# A nanobody against a YqcC-like protein

The target is a YqcC-like domain-containing protein from Succinivibrionaceae.

Target sequence: MHDINKISAILDEIEHELQALEHWGGEKKRPRAQAFLSTAPFCIDTMEFHQWLEYVLVAKMRQMIKEGKPLPSKMLLHTAAQEYWRGNWAKYRKLIGVLRKLDECFK

Starting nanobody, numbered sequentially rather than by an antibody scheme: QLQLVESGGGLVQAGGSLRLSCTASGSARAMGWFRQGPGKEREFVAVIFVRSDIKYYVDSVKGRFTISRDNAKNTLYLQMNSLKSEDTAVYYCAASSRYRGVFKYWGKGTRVTVSS

Co-folded model of the target and the binder:
């Protein structure tokens, strides 16, 4: 059983940190529909990791919460974020920390 | 400008094994394998993050395929065991740049045919 109020607050923190990093693209920078057909983890073949966070993760989690649907049983975003931003950890430290908080909700 | 050259494809009987290789001309953050079967869309097979050795696989190949890398030779491998006819495809090597995560560079592919 997941605490959906806590998860929603963490999703808002992710959005805030993406905005602070100037990575939140909104509707204007949304990838084309074909990018979302990717079968690769994090859509690594069609979009950047910060785009996957905004347009796939946050969007889907918010929709599932709104519809009362079951949330995933596992979440491993922290490790992926460390790999994607290796060499830039100081810049992404806050966002990586927020992603770890989200993972911890799904232990 | 990153060049990727695949090799090791061929004809193999079901249940058999093949090892694919992909030599890269430079550094990448992540490298992976994709495949396109006859009349099908390209699909993800496996990816490795070069520095950490973290790996992801599509479910249909878990336990049968192993992605690995020889850092000294800048070469990516896909060891394919227990091959099935459904694995018949052109296999493509893909890579990100050193600084961006998205797969920007693609090889020309190597054909794998699994006969019954």
């Amino acid at each position: 059983m997941h605490d959906i109020n806590k998860i929603s607050a963490i999703l808002d923190e992710i959005e805030h940190e993406l905005q602070a990093l100037e990575h939140w693209g909104g509707e204007k920078k949304r990838p084309r529909a074909q990018a979302f057909l990717s079968t690769a983890p994090f859509c690594i073949d069609t979009m950047e990791f910060h785009q996957w966070l905004e347009y796939v993760l946050v969007a889907k989690m918010r929709q599932m919460i709104k519809e009362g649907k079951p949330l995933p049983s596992k979440m491993l975003l922290h490790t992926a974020a460390q790999e994607y931003w290796r060499g830039n950890w100081a810049k992404y430290r806050k966002l990586i920390g927020v992603l770890r908080k989200l993972d911890e909700c799904f232990k | 400008q990153l060049q990727l050259v695949e090799s090791g494809g061929g004809l193999v009987q079901a249940g058999g094994s093949l090892r694919l290789s992909c030599t890269a001309s430079g550094s990448a953050r992540a490298m992976g394998w994709f495949r396109q079967g006859p009349g099908k869309e390209r699909e993800f097979v496996a990816v490795i993050f070069v520095r950490s050795d973290i790996k992801y696989y599509v479910d249909s190949v878990k336990g049968r395929f192993t992605i690995s890398r020889d850092n000294a030779k800048n070469t990516l491998y896909l060891q394919m065991n227990s091959l099935k006819s459904e694995d018949t495809a052109v296999y493509y090597c893909a890579a990100s740049s050193r600084y961006r995560g998205v797969f920007k560079y693609w090889g020309k592919g190597t054909r794998v045919t699994v006969s019954s």

All structures and binding outcomes here are computational predictions, and none has been measured.

## The aromatic face

Q: How does the starting design respond to F49Y/F103R, in its CDR2 and CDR3 loops?

A: Predicted binding is far weaker. In the parent, meaning the best design so far, F49 rests against target I44, E83 and Y84. F103 touches target I44 and D45 and forms a backbone-to-backbone hydrogen bond with I44. A hydroxyl and a charge may suit these packed sites poorly, but the variant cannot be placed reliably, and neither substitution is isolated.

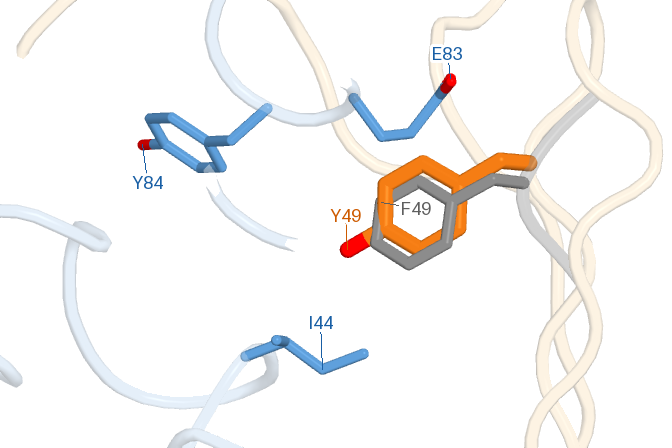
F49Y near target I44, E83 and Y84, with the old side chain gray, the new one orange and target residues blue. In every panel, a dashed line is a polar contact in that particular model; the text goes by what most predictions agree on, which may be fewer bonds.

Q: What about Y56D/F103W, which shrinks one aromatic residue and enlarges another?

A: This variant underperforms badly in silico. The parent's Y56 lies against target P41 and F42, a nonpolar patch unlikely to welcome aspartate, and tryptophan could crowd target I44. With no dependable model of the complex, both explanations remain guesses.

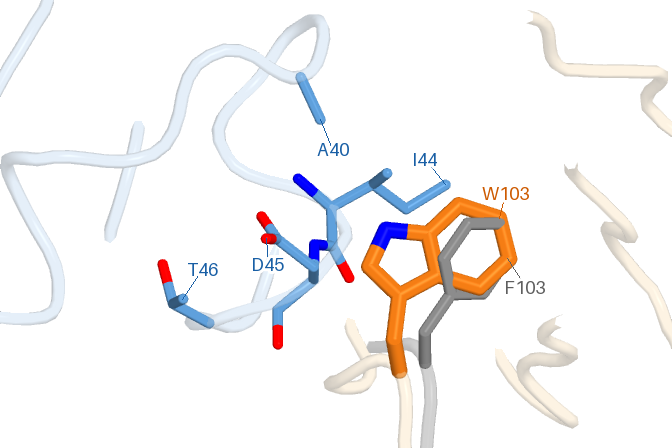
F103W, laid onto the parent's pose, beside target A40, I44, D45 and T46.

## The loop tips

Q: What happens when R51Q removes a charge from CDR2?

A: It is expected to hurt. Glutamine touches target R86 as arginine does, and the losses appear elsewhere: binder R29's hydrogen bond to the target Y84 backbone, R100's salt bridge with target E48, and V102's contact with target T46. This suggests a shift across the interface.

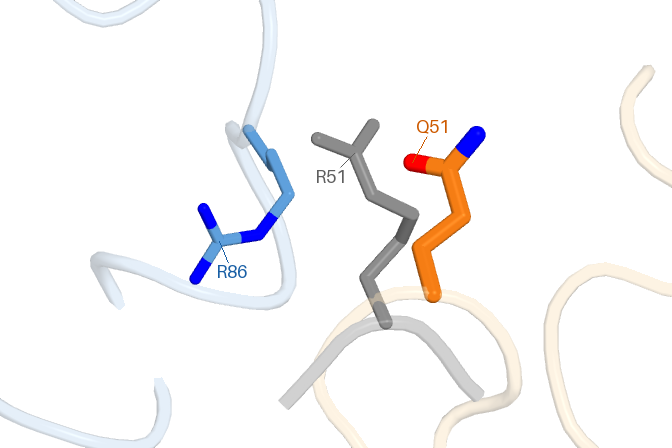
R51Q next to target R86.

Q: And R51K, which keeps the charge?

A: Predicted binding is about the same, so the starting design remains the parent. Lysine also meets target R86, apparently standing in for arginine without disturbing other contacts.

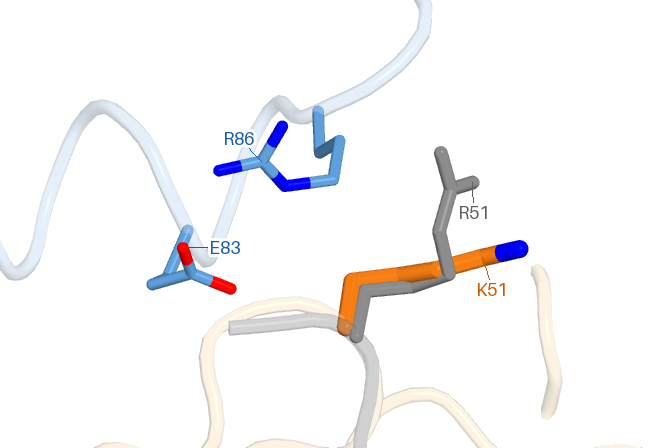
R51K with target E83 and R86.

Q: What does G101T do by adding a side chain in CDR3?

A: It outperforms the parent in silico and is carried forward. Glycine only grazes target I44, E48 and Y84. Threonine hydrogen-bonds to target E48 through both backbone and side chain, bonds to the backbone of target F49, and nestles against target F49 and Y84. Binder V102 also gains a backbone hydrogen bond to target E48. A compact residue offering a hydroxyl and a methyl seems to suit this partly polar, partly aromatic site, outweighing packing lost elsewhere at target F42, I44 and D45.

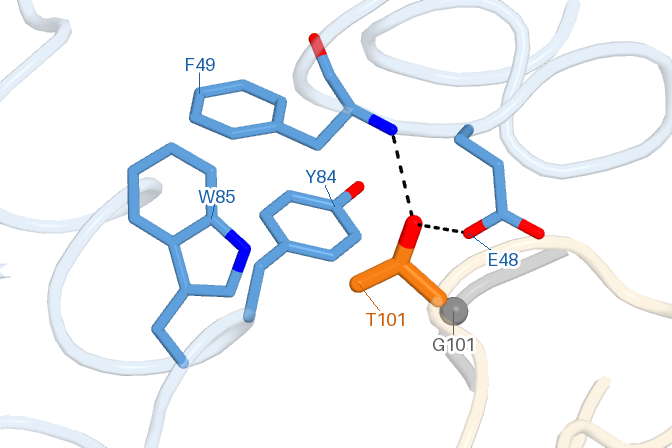
G101T among target E48, F49, Y84 and W85.

Q: How does S52G, which removes a side chain in CDR2, compare?

A: Predicted binding is stronger, and this becomes the parent. Serine's hydrogen bond to target E83 disappears, and glycine makes no lasting contact. However, binder I54 now reaches target T79 and Y56 regains target F42, so glycine may let the loop settle more comfortably. The gain comes despite binder R51 approaching the like-charged target R86 and V102 losing its backbone bond to target E48.

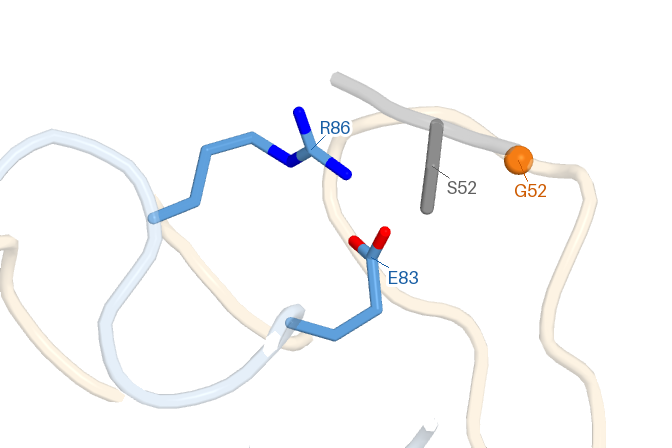
S52G near target E83 and R86.

Q: What follows from V102A in CDR3?

A: It is predicted to impair binding. Valine spans target D45, T46, M47 and E48. Alanine reaches only M47 and E48, though it adds a backbone hydrogen bond to E48, and packing appears elsewhere at target P41 and E83. Alanine may simply be too small, but the contacts alone do not settle the cause.

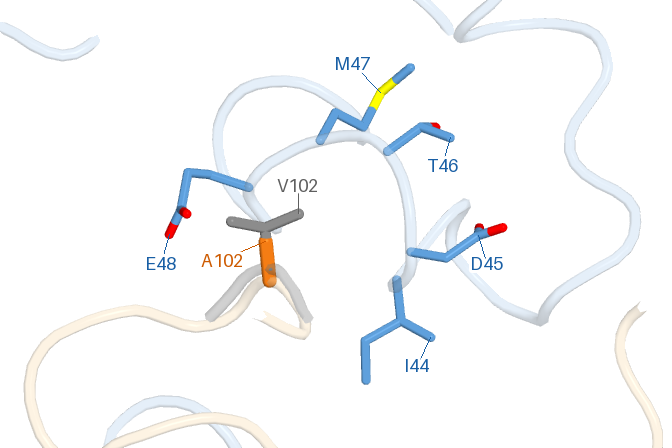
V102A along target I44 through E48.

Q: Next door, what is the effect of T101R?

A: Predicted binding is much weaker. The parent's threonine fits against target E48, F49 and Y84, whereas the arginine variant has no trustworthy bound arrangement. Target E48 might seem to invite a positive charge, but the site probably lacks room for so long a side chain.

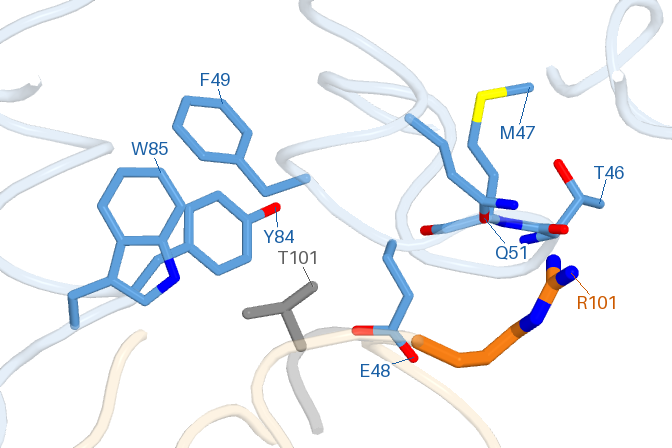
T101R, overlaid on the parent's pose, with target residues including E48, F49, Y84 and W85.

## Around target I44 and E83

Q: How does F49R/F103I fare, with both phenylalanines replaced?

A: It falls far below the parent in silico. Yet R49 still touches target E83 and Y84, while I103 keeps the backbone bond and packing with target I44 and adds D45. The contacts do not explain the drop. Burying a charge where a ring sat could be costly, though the blame cannot be assigned.

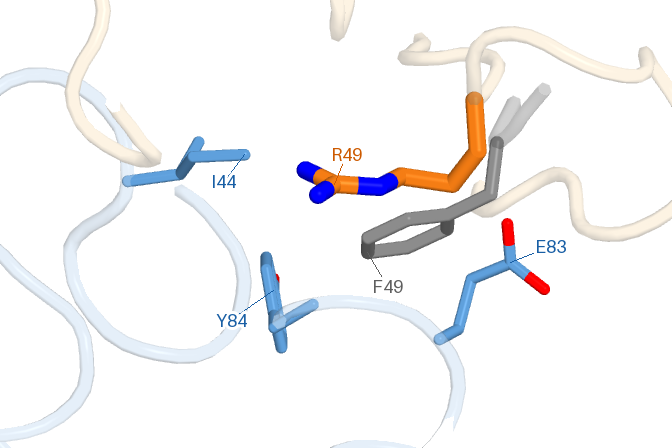
F49R facing target I44, E83 and Y84.

Q: What comes of R51G/I54L in CDR2?

A: The pair is expected to help, and both substitutions are kept. The parent's R51 leans on target E83 and R86, close to the latter's positive charge. G51 instead hydrogen-bonds to target E83 through its backbone. At binder position 54, leucine keeps target E83 and trades T79 for A80. Relief of charge repulsion is plausible, but leucine may contribute too.

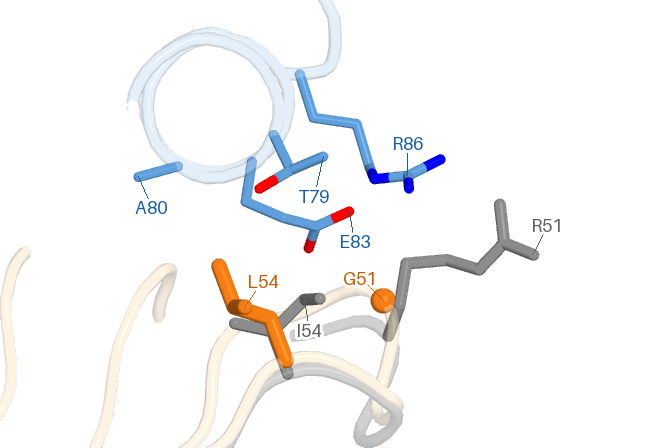
R51G/I54L with target T79, A80, E83 and R86.

Q: Where does F103L alone leave the design?

A: It is level with the parent in silico, and F103 stays. Leucine preserves the backbone bond and packing with target I44 and also touches D45. Binder F49 gains target I44 and L54 gains target T79, without evident benefit. Position 103 therefore seems not to require a ring.

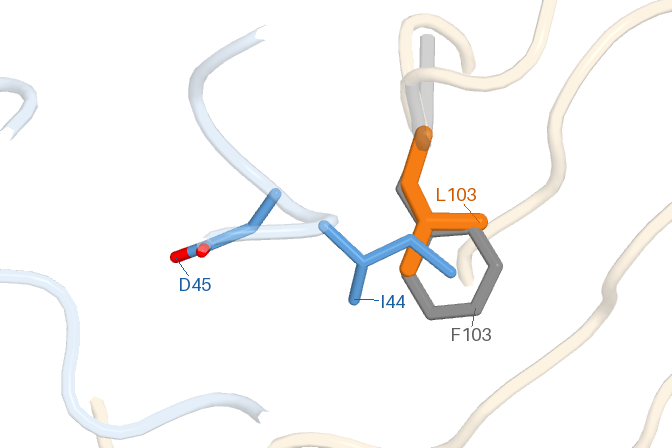
F103L beside target I44 and D45.

## From target E48 to R86

Q: What happens with L54K/T101Y?

A: Predicted binding weakens sharply. Lysine keeps leucine's contact with target E83 but loses A80. Tyrosine touches target Y84 and bonds to the E83 backbone, giving up threonine's hydrogen bonds to target E48 and F49. The CDR2 backbone bond to target E83 also moves from G51 to G52. Losing threonine's network is a likely cause, although lysine may share responsibility.

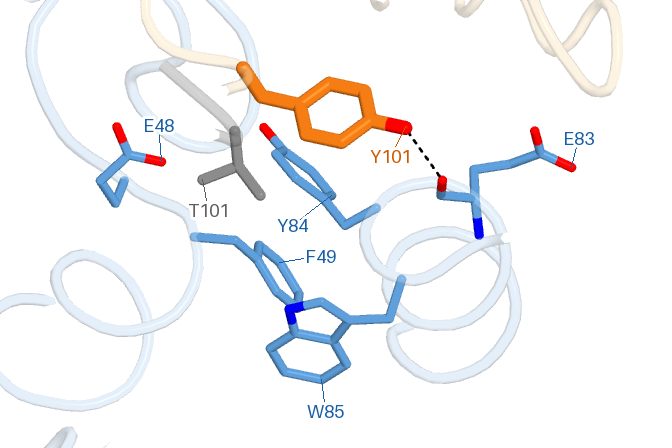
T101Y among target E48, F49, E83, Y84 and W85.

Q: How about enlarging a valine in each of CDR2 and CDR3, with V50I/V102H?

A: The variant underperforms in silico. V50 rests on target R86, which isoleucine only brushes. Histidine keeps target M47 and E48 and hydrogen-bonds to E48, but loses D45 and T46. Either larger residue might fit less well.

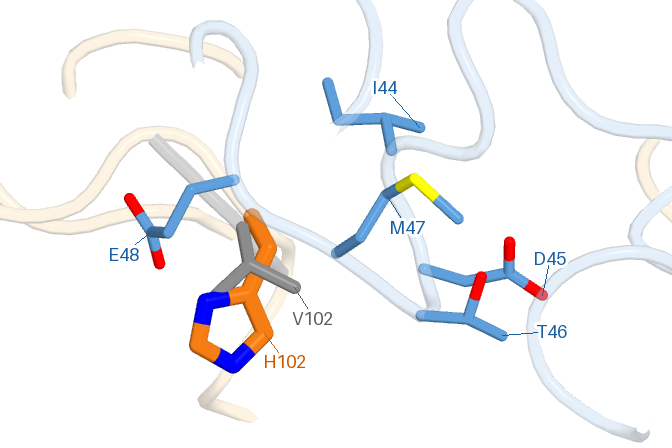
V102H along target I44 through E48.

Q: What does F49K/T101H do?

A: It is predicted to impair binding severely, and no reliable complex emerges. In the parent, both binder F49 and T101 lie against target Y84. Lysine puts a charge in place of a ring, and histidine is bulkier than threonine, so either could upset that region.

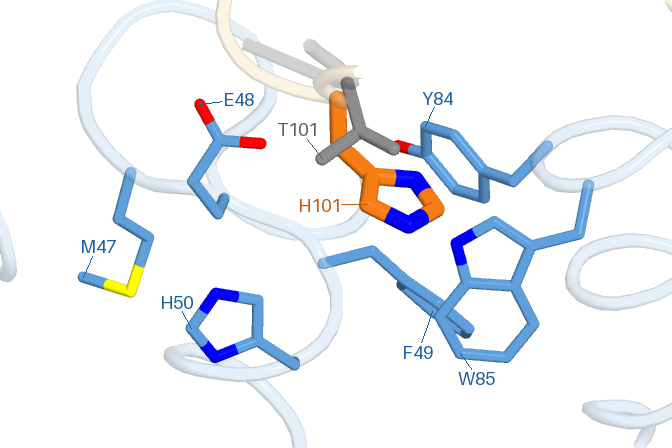
T101H, superimposed on the parent's pose, with target residues including E48, F49, H50 and Y84.

Q: How does the polar substitution V102N compare?

A: Predicted binding is essentially unchanged, and valine stays. Asparagine touches target M47 and E48 but not D45 or T46. Binder T101 loses a hydrogen bond to target E48, while binder F49 and F103 pick up target I44 and D45, respectively. Alanine gives up the same packing at position 102 and fares worse, so a size near valine's may matter more than those particular contacts.

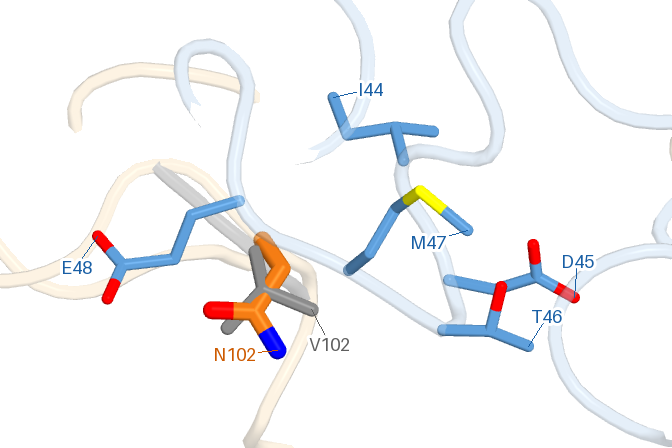
V102N beside target I44 through E48.

Q: What results from R29Y/R100S, replacing arginines in CDR1 and CDR3?

A: The pair is predicted to improve binding and is kept. R29 hydrogen-bonds to the backbones of target Y84 and R86, while tyrosine keeps the R86 bond and lies against that residue. S100 replaces a salt bridge to target E48 with a hydrogen bond. Binder F49, L54 and F103 add packing with target I44, T79 and D45, respectively. Less positive charge near target R86, or closer seating overall, may explain the gain, but neither substitution is tested alone.

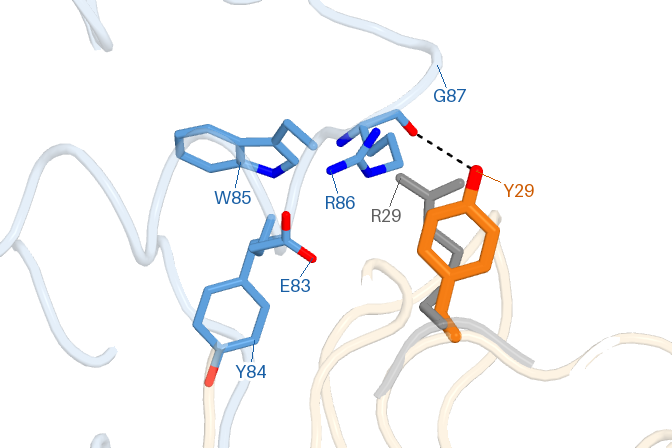
R29Y near target E83 through G87.

## The whole interface

The best design carries R29Y/R51G/S52G/I54L/R100S/G101T. Its interface is modelled with confidence, and its predicted binding is far stronger than the starting design's.

Final sequence: QLQLVESGGGLVQAGGSLRLSCTASGSAYAMGWFRQGPGKEREFVAVIFVGGDLKYYVDSVKGRFTISRDNAKNTLYLQMNSLKSEDTAVYYCAASSRYSTVFKYWGKGTRVTVSS

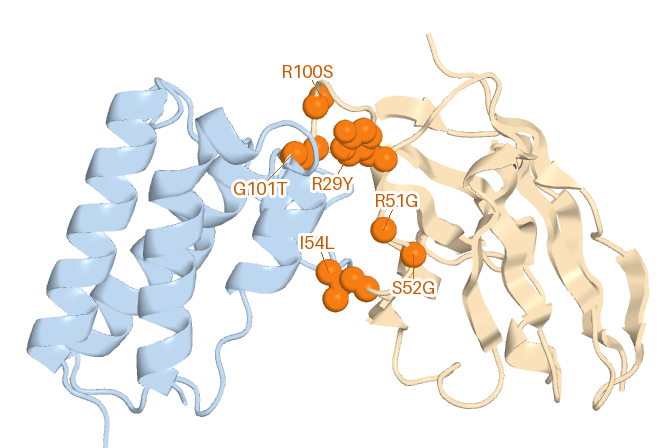
The final complex, with the target pale blue, the binder pale orange and side chains that differ from the start as orange spheres.

The predictions favor a compact hydrogen-bonding residue at binder position 101, where threonine engages target E48, F49 and Y84. They also favor nonpolar packing: phenylalanine at binder 49, and phenylalanine or leucine at 103, with its backbone bonded to target I44. Binder F34, F44, Y56 and W106 cover the target loop from A40 to D45, although none is tested individually. Binder position 102 accepts valine or asparagine.

Near target E83 and R86, the favored binder has glycine at 52, with G51 and L54 supported as a pair. Y29 and S100, facing target R86 and E48, are likewise supported only together.

The predictions argue against bulky residues at binder 101, alanine at 102 and glutamine at 51. Polar or charged replacements for binder F49 also look risky, though each comes with a second substitution.